# Fitting a minibinder to an XdhC-CoxI domain

This site on an XdhC-CoxI domain-containing protein from Pseudomonadota posed a problem of mixed chemistry. Nonpolar side chains lay among charged and polar ones across a helix, several strands and their loops. A binder had to cover the greasy patches while compensating any polar groups it deprived of water.

Target sequence: MSKKEDNNILYKAKEIIQNGSTVALATVISTWGSSPRPVGSVMLIEQNGKFYGSVSGGCIEAEVIESALKTIEDKKIRKLDFGVSNDKAWEVGLACGGKISVLIENLE

Starting minibinder, 83 residues: MKLTKEERKELDLYILNLKRFVKIFTDGGIKLSELSEPMRQSARDTVEMLEINKENVKKGKKEGIDVEEVKRKIKILKEILKQ

Predicted structure:
């Protein structure tokens, strides 16, 4: 199911690119501990800030979008590392209780 | 001979993934070891499926697919995956 959703997002990316627009793609490339989204999860960000999909279920999407817009502008690939290094913090922020690495790239 | 709509959608996905993987390793400086196993398997699957479907890649030339670029990127990704 999540693989099908990720594929649909990639098809959407292809469509946007064919229409002449630039997009950014954020991908969960690794996780440690509890993570809301599995490795391979994608999030597509358009130049106007519209997005599809998720990498964290709400915890880091704003920072991912901000970085993605920079990547659309300068075409630099970014790796973002988020998370709590201590398991004691996971109860307070359950959706963000582990570590997650997100890779952000432009697609064109 | 022409691609079906379903064949073209599948081909576009594998070509997109091919371009993604090559770019992150060559332009992005990302090491293979920084990807978890599911991501590494996805890279291997991308190569495998494009090689299995090489006739569909050739058919796509008339539909705008740069066949030589696809072949070149396959070689690059295969070399990266040997590490």
């Amino acid at each position: 199911m999540s693989k099908k959703e990720d594929n649909n997002i990639l098809y959407k990316a292809k469509e946007i690119i064919q229409n002449g627009s630039t997009v950014a793609l954020a991908t969960v490339i690794s996780t440690w501990g509890s993570s809301p989204r599995p490795v391979g999860s994608v999030m597509l960000i358009e130049q106007n800030g519209k997005f599809y999909g998720s990498v964290s279920g709400g915890c880091i999407e704003a920072e991912v979008i901000e970085s993605a817009l920079k990547t659309i502008e300068d075409k630099k690939i970014r790796k973002l590392d988020f998370g709590v290094s201590n398991d004691k913090a996971w109860e307070v922020g359950l959706a963000c209780g582990g570590k997650i690495s997100v890779l952000i790239e432009n697609l064109e | 001979m022409k691609l079906t709509k379903e064949e073209r959608k599948e081909l576009d996905l594998y070509i997109l993934n091919l371009k993604r993987f090559v770019k992150i390793f060559t332009d992005g400086g990302i090491k293979l070891s920084e990807l978890s196993e599911p991501m590494r398997q996805s890279a291997r699957d991308t190569v495998e499926m494009l090689e299995i479907n090489k006739e569909n890649v050739k058919k796509g030339k008339k539909e705008g697919i740069d066949v030589e670029e696809v072949k070149r990127k396959i070689k690059i990704l295969k070399e990266i995956l040997k590490q």

Every structure here was computed rather than measured, and every verdict on binding is a prediction drawn from the modelled interface.

At the start, the binder's first helix ran from the target's helical Asn7, Leu10, Tyr11 and Lys14 to its strand residues Leu25, Thr27, Leu103 and Glu105. The binder's following loop and second helix met target Lys79, Ile29 and Val39. Each round tested a mutation on the best design so far.

## Round 1: Arg8Lys

What Arg8Lys did to predicted binding was leave it about as it was. In the binder's first helix, Arg8 had sat near target Lys14, another positive charge, whereas lysine made no lasting contact with the target. Easing that possible repulsion apparently mattered little, and Arg8 stayed.

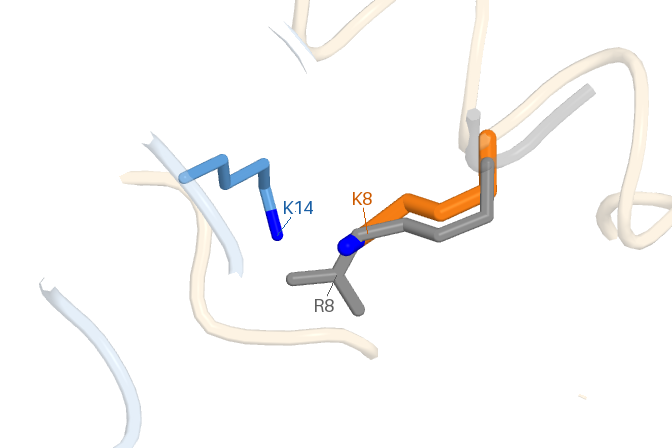
Arg8Lys near target Lys14, with the old side chain in gray, the new one in orange and the target's residues in blue. Here and below, any dashes link polar atoms that lie close in one sampled model; only those that persist from model to model count as bonds in the text.

## Round 2: Asp12Trp

If Asp12Trp were made, the prediction ran, binding would probably improve. The first-helix aspartate had formed a salt bridge with target Lys14. Tryptophan gave that up but lay against target Leu10, Tyr11 and Lys14, while binder Arg20 gained contact with target Leu107. A broad ring covering nonpolar surface was probably worth more than a charge pair competing with water. Trp12 was carried forward.

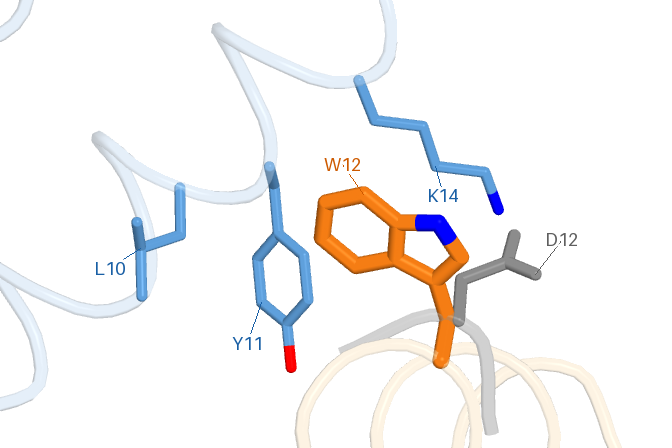
Asp12Trp beside target Leu10, Tyr11 and Lys14.

## Round 3: Glu34Tyr

Under Glu34Tyr, modelled binding was far worse. Glu34, in the binder's loop, had made a salt bridge with target Lys79, which a neutral tyrosine cannot do. The variant could not be placed reliably on the target, so blaming the lost charge or the added bulk remains an inference. Glu34 was retained.

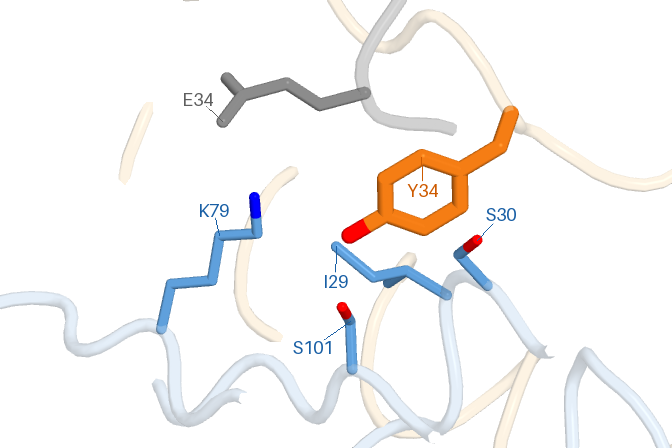
Glu34Tyr laid onto the earlier design's pose, with target Ile29, Ser30, Lys79 and Ser101.

## Round 4: Lys23Arg

For Lys23Arg, the computed verdict was stabilizing for binding. Like lysine, this first-helix arginine rested on target Ile77 and hydrogen-bonded to the backbone of target Asn106, though the bond to that residue's side chain disappeared. Farther away, binder Ser36 exchanged a hydrogen bond to the target's Ile29 backbone for bonds to its Ser30 and its Thr31 backbone. The local contacts alone did not explain the gain. Arg23 joined Trp12 in the best design so far.

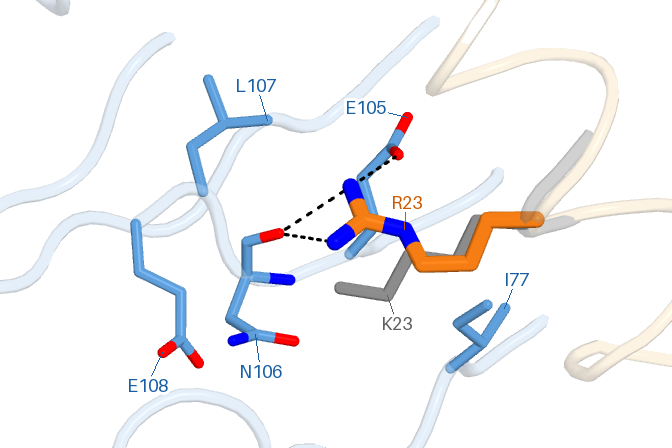
Lys23Arg among target Ile77, Glu105, Asn106, Leu107 and Glu108.

## Round 5: Arg20Asn

The binder with Arg20Asn was predicted to be far weaker than the best design so far. From the first helix, Arg20 had touched target Leu25 and Leu107, hydrogen-bonded to Thr27 and formed a salt bridge with Glu105. Short, neutral asparagine presumably could not span those partners, although no trustworthy arrangement emerged to show this. The mutation was dropped.

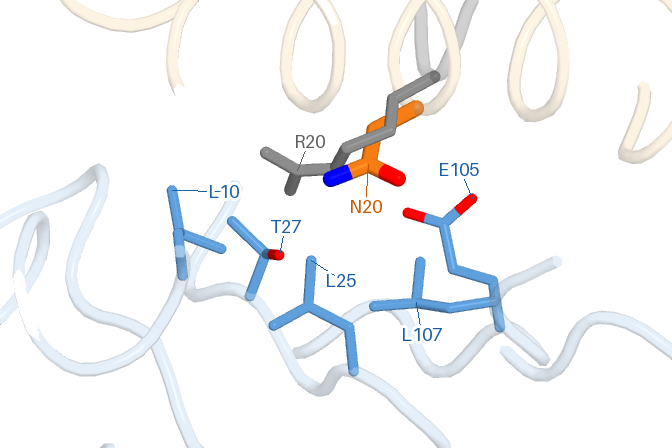
Arg20Asn with target Leu10, Leu25, Thr27, Glu105 and Leu107.

## Round 6: Gly28Asp

Predicted binding after Gly28Asp was far weaker. Gly28, at the end of the binder's first helix, had only grazed target Ile77, and the variant's position on the target was uncertain. So slight a contact did not explain the loss. Glycine may have allowed a backbone turn or close approach that aspartate disfavored, and it was kept.

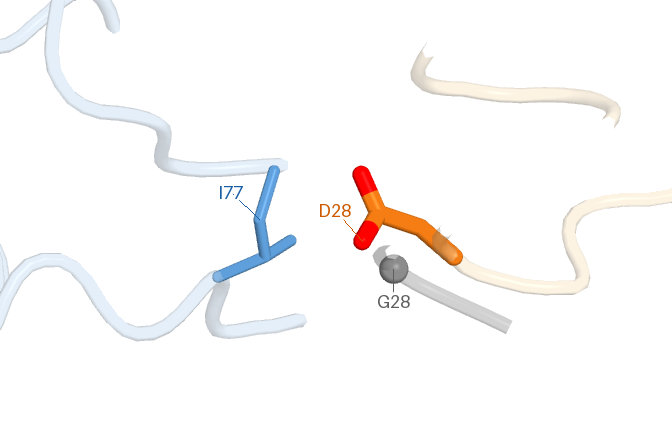
Gly28Asp next to target Ile77.

## Round 7: Arg23Thr

What Arg23Thr did to modelled binding was weaken it. Threonine scarcely reached target Ile77 and lacked arginine's hydrogen bond to the target's Asn106 backbone. Binder Ile30 also lost contact with target Lys79, and binder Ser36 lost its bonds to target Ser30 and Thr31. Position 23 seemed to need a longer reach, so arginine remained.

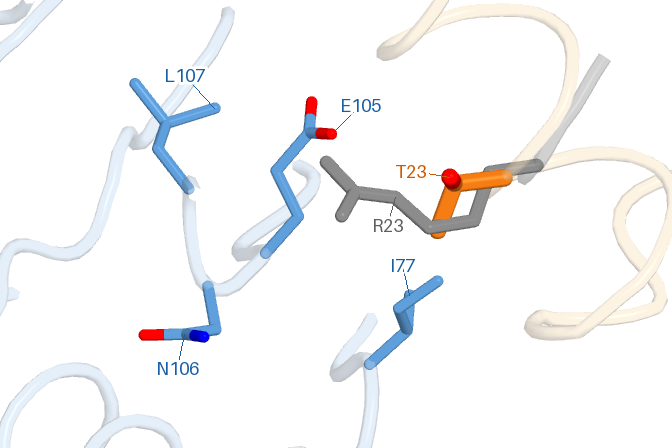
Arg23Thr with target Ile77, Glu105, Asn106 and Leu107.

## Round 8: Trp12Asp

Were Trp12Asp made, binding would be expected to suffer. The reversion restored the salt bridge with target Lys14 but surrendered the ring's contacts with target Leu10 and Tyr11. Binder Leu13 picked up contact with that tyrosine, while binder Ser36 lost its bonds to target Ser30 and Thr31. Surface coverage again appeared to outweigh charge pairing, and Trp12 stayed.

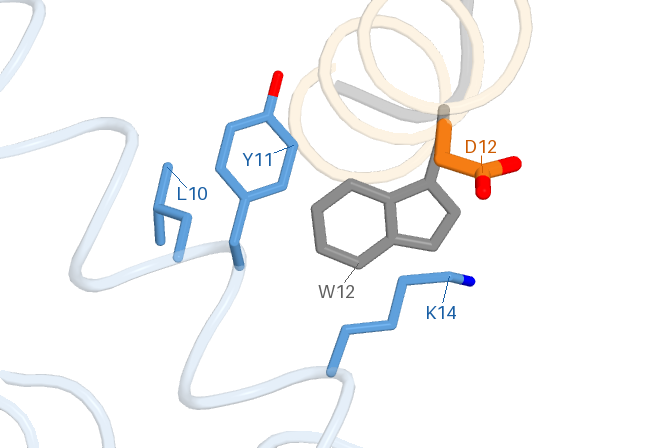
Trp12Asp beside target Leu10, Tyr11 and Lys14.

## Round 9: Ser36Gln

Under Ser36Gln, predicted binding was better. This binder loop residue kept its backbone-to-backbone hydrogen bond with target Ile29, its bond to the Thr31 backbone and its contact with Val39. Glutamine lost serine's hydrogen bond to target Ser30 but settled against both Ser30 and Thr31, suggesting that a longer polar side chain covered this strand more fully.

Elsewhere, binder Leu13 gained contact with target Tyr11 and binder Met39 with target Gly40, while the backbone of binder Lys9 lost a hydrogen bond to target Tyr11. Gln36 was carried forward with Trp12 and Arg23.

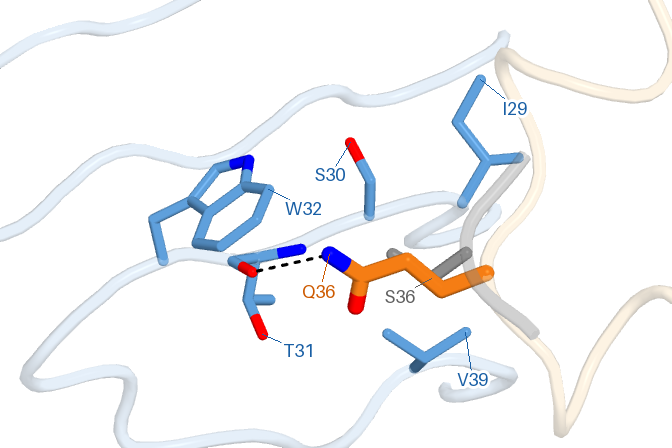
Ser36Gln with target Ile29, Ser30, Thr31, Trp32 and Val39.

## Round 10: Ile24Arg

The computed verdict on Ile24Arg was strongly destabilizing for binding. This first-helix arginine still touched target Leu103, as isoleucine had, and even added a salt bridge with target Glu105. However, binder Arg20 no longer lay against that glutamate, and binder Met39 lost target Gly40. The new charge may have crowded Arg20 or been costly to bury beside a leucine, outweighing its salt bridge. Ile24 was kept.

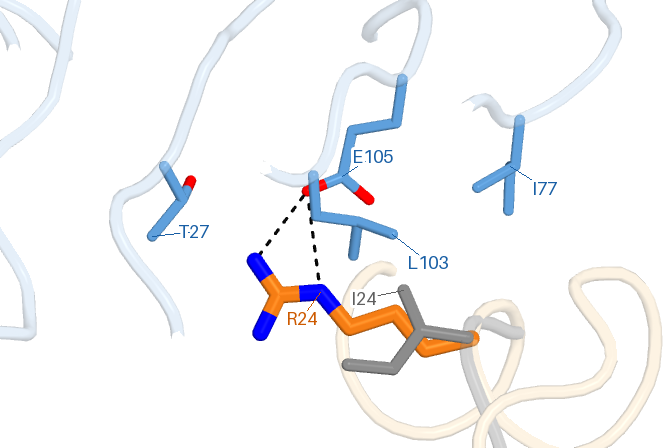
Ile24Arg among target Thr27, Ile77, Leu103 and Glu105.

## Round 11: Arg20Lys

With Arg20Lys, the binder was a far weaker predicted hit than the best design so far. No dependable bound arrangement was found, even though the positive charge was preserved. Taken with the asparagine result, this suggested that arginine's length and flat, hydrogen-bonding guanidinium group were needed to engage target Thr27 and Glu105 together. Arg20 stayed.

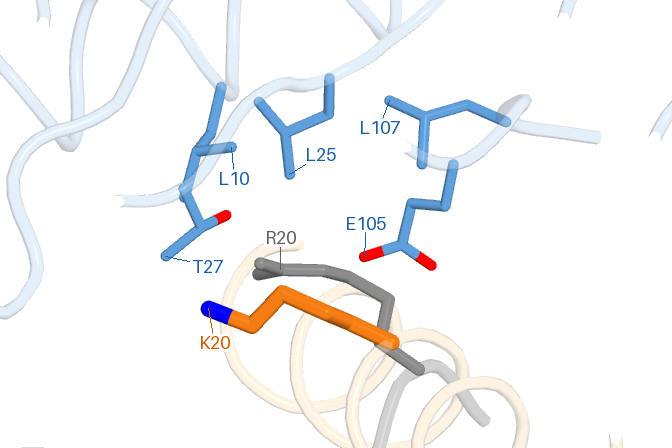
Arg20Lys with target Leu10, Leu25, Thr27, Glu105 and Leu107.

## Round 12: Trp12Asp

Binding after Trp12Asp, now tried alongside Gln36, was computed to be weaker. Aspartate touched only target Lys14, this time without a salt bridge, where tryptophan had also covered target Leu10 and Tyr11. The ring's advantage seemed to survive the change in the binder's loop, and Trp12 was retained.

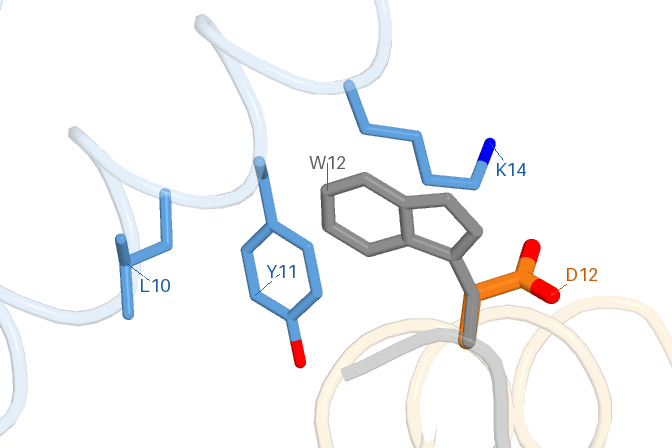
Trp12Asp against target Leu10, Tyr11 and Lys14.

## Round 13: Lys9Arg

The effect of Lys9Arg was to leave predicted binding much the same. Either side chain leaned from the binder's first helix onto target Tyr11. Both are long and positively charged, which probably made them interchangeable against this aromatic ring. The design kept Lys9.

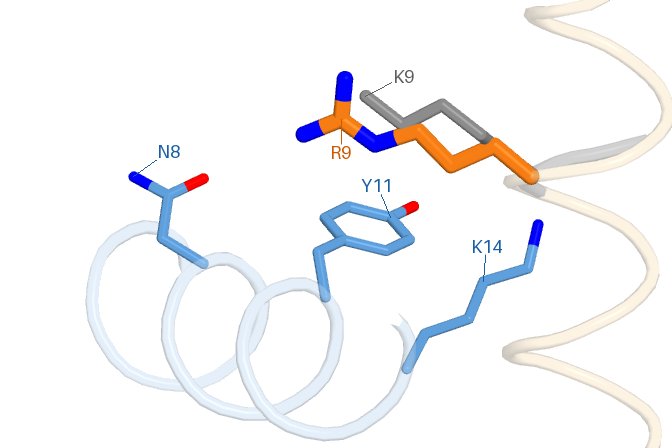
Lys9Arg near target Asn8, Tyr11 and Lys14.

## Round 14: Ile30Glu

If Ile30Glu were made, the model indicated, binding would probably be severely compromised. Ile30, in the binder's loop, had nestled against target Leu103 and Lys79. Glutamate might have paired with the lysine, but the variant had no convincing placement. The cost of stripping water from a carboxylate beside leucine was a plausible reason, and Ile30 remained.

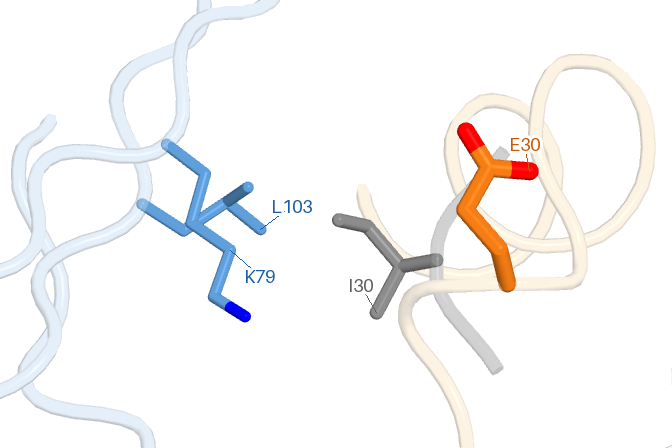
Ile30Glu laid onto the earlier design's pose, with target Lys79 and Leu103.

## Round 15: Gln41Lys

Under Gln41Lys, modelled binding was essentially unaffected. Neither residue at this position in the binder's second helix engaged the target consistently, so the added charge presumably had little to act on. The mutation was not carried forward.

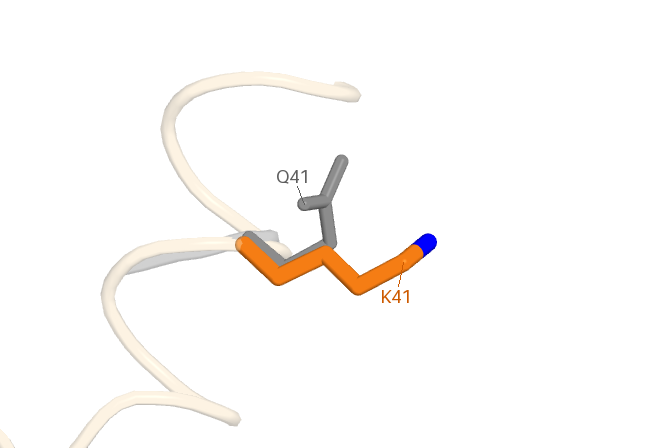
Gln41Lys, with no target residue close enough to be drawn.

## Round 16: Arg23Thr

For Arg23Thr, retried with Gln36 present, the predicted verdict was destabilizing for binding. In this background, arginine had rested on target Ile77 and hydrogen-bonded to target Asn106 and the Lys75 backbone. Threonine merely brushed Ile77, probably being too short to reach those polar partners. Arg23 was kept.

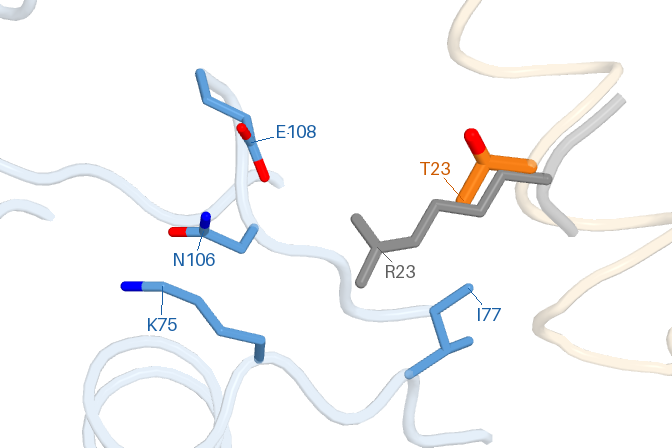
Arg23Thr with target Lys75, Ile77, Asn106 and Glu108.

## Round 17: Ile24Glu

The binder with Ile24Glu was computed to be far weaker than the best design so far. Isoleucine had sat against target Leu103, and the variant's contacts could not be established. Since both a positive and a negative replacement fared badly, this position most likely needed nonpolar character. Ile24 stayed.

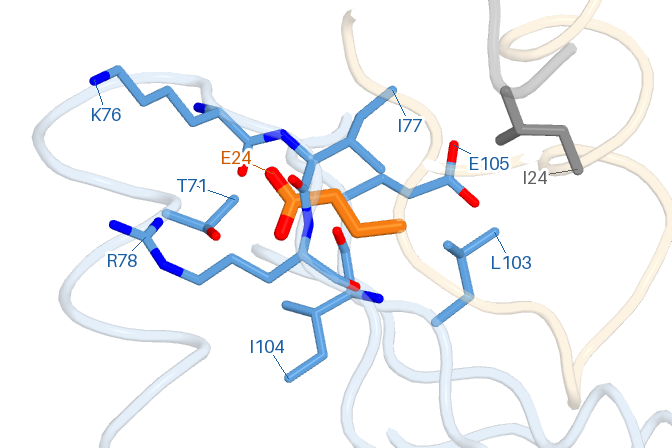
Ile24Glu laid onto the earlier design's pose, with target residues including Ile77, Leu103 and Glu105.

## Round 18: Leu13Val

Predicted binding after Leu13Val was weaker. In the binder's first helix, valine kept leucine's contacts with target Asn7 and Leu10 but fell short of Tyr11. Binder Lys9 gained a hydrogen bond to target Asn8, while binder Ile30 lost contact with target Lys79. Valine's shorter reach and lower preference for helices may both have contributed, and Leu13 was retained.

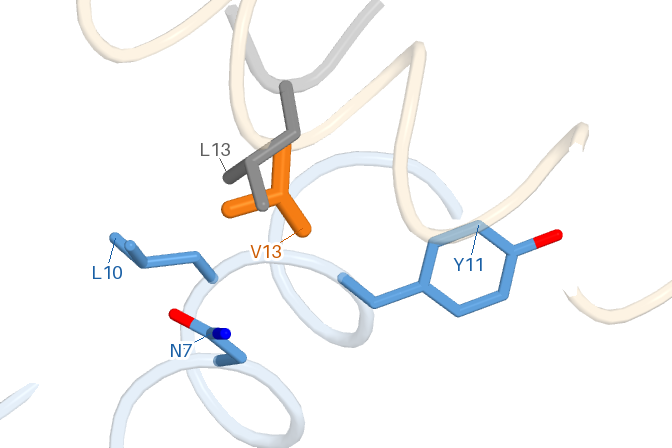
Leu13Val beside target Asn7, Leu10 and Tyr11.

## The final design: Asp12Trp + Lys23Arg + Ser36Gln

The best design overall carried Asp12Trp + Lys23Arg + Ser36Gln. It was predicted to bind far better than the starting design, and its interface was modelled with confidence.

Final sequence: MKLTKEERKELWLYILNLKRFVRIFTDGGIKLSELQEPMRQSARDTVEMLEINKENVKKGKKEGIDVEEVKRKIKILKEILKQ

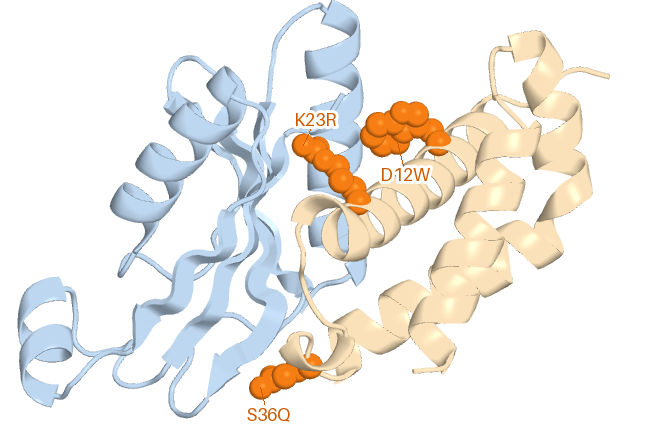
The whole final complex, with the target in pale blue, the binder in pale orange and the side chains that differ from the start as orange spheres.

## What this target wants from a binder

Against the target's helix, the predictions favored generous nonpolar side chains: tryptophan at binder position 12 and leucine at 13, covering target Leu10 and Tyr11. Farther along, they favored arginine at binder position 20, spanning target Thr27 and Glu105, and at 23, reaching across target Ile77 to Asn106. Isoleucines at binder positions 24 and 30 suited target Leu103.

In the binder's loop, the predictions preferred glutamate at 34, facing target Lys79, and glutamine at 36, combining packing with hydrogen bonds along target Ile29 to Thr31. Binder Leu16, Leu35, Pro38 and Met39 also lined the interface but were never varied, while the swaps tried at 8, 9 and 41 made little difference.

The predictions argued against charge at binder positions 24 and 30, aspartate for Gly28, tyrosine for Glu34, and shorter side chains at 12, 13, 20 and 23. They did not reliably reward a preserved charge or an added salt bridge, and tended to favor side chains that matched the shape of the surface as well as its chemistry.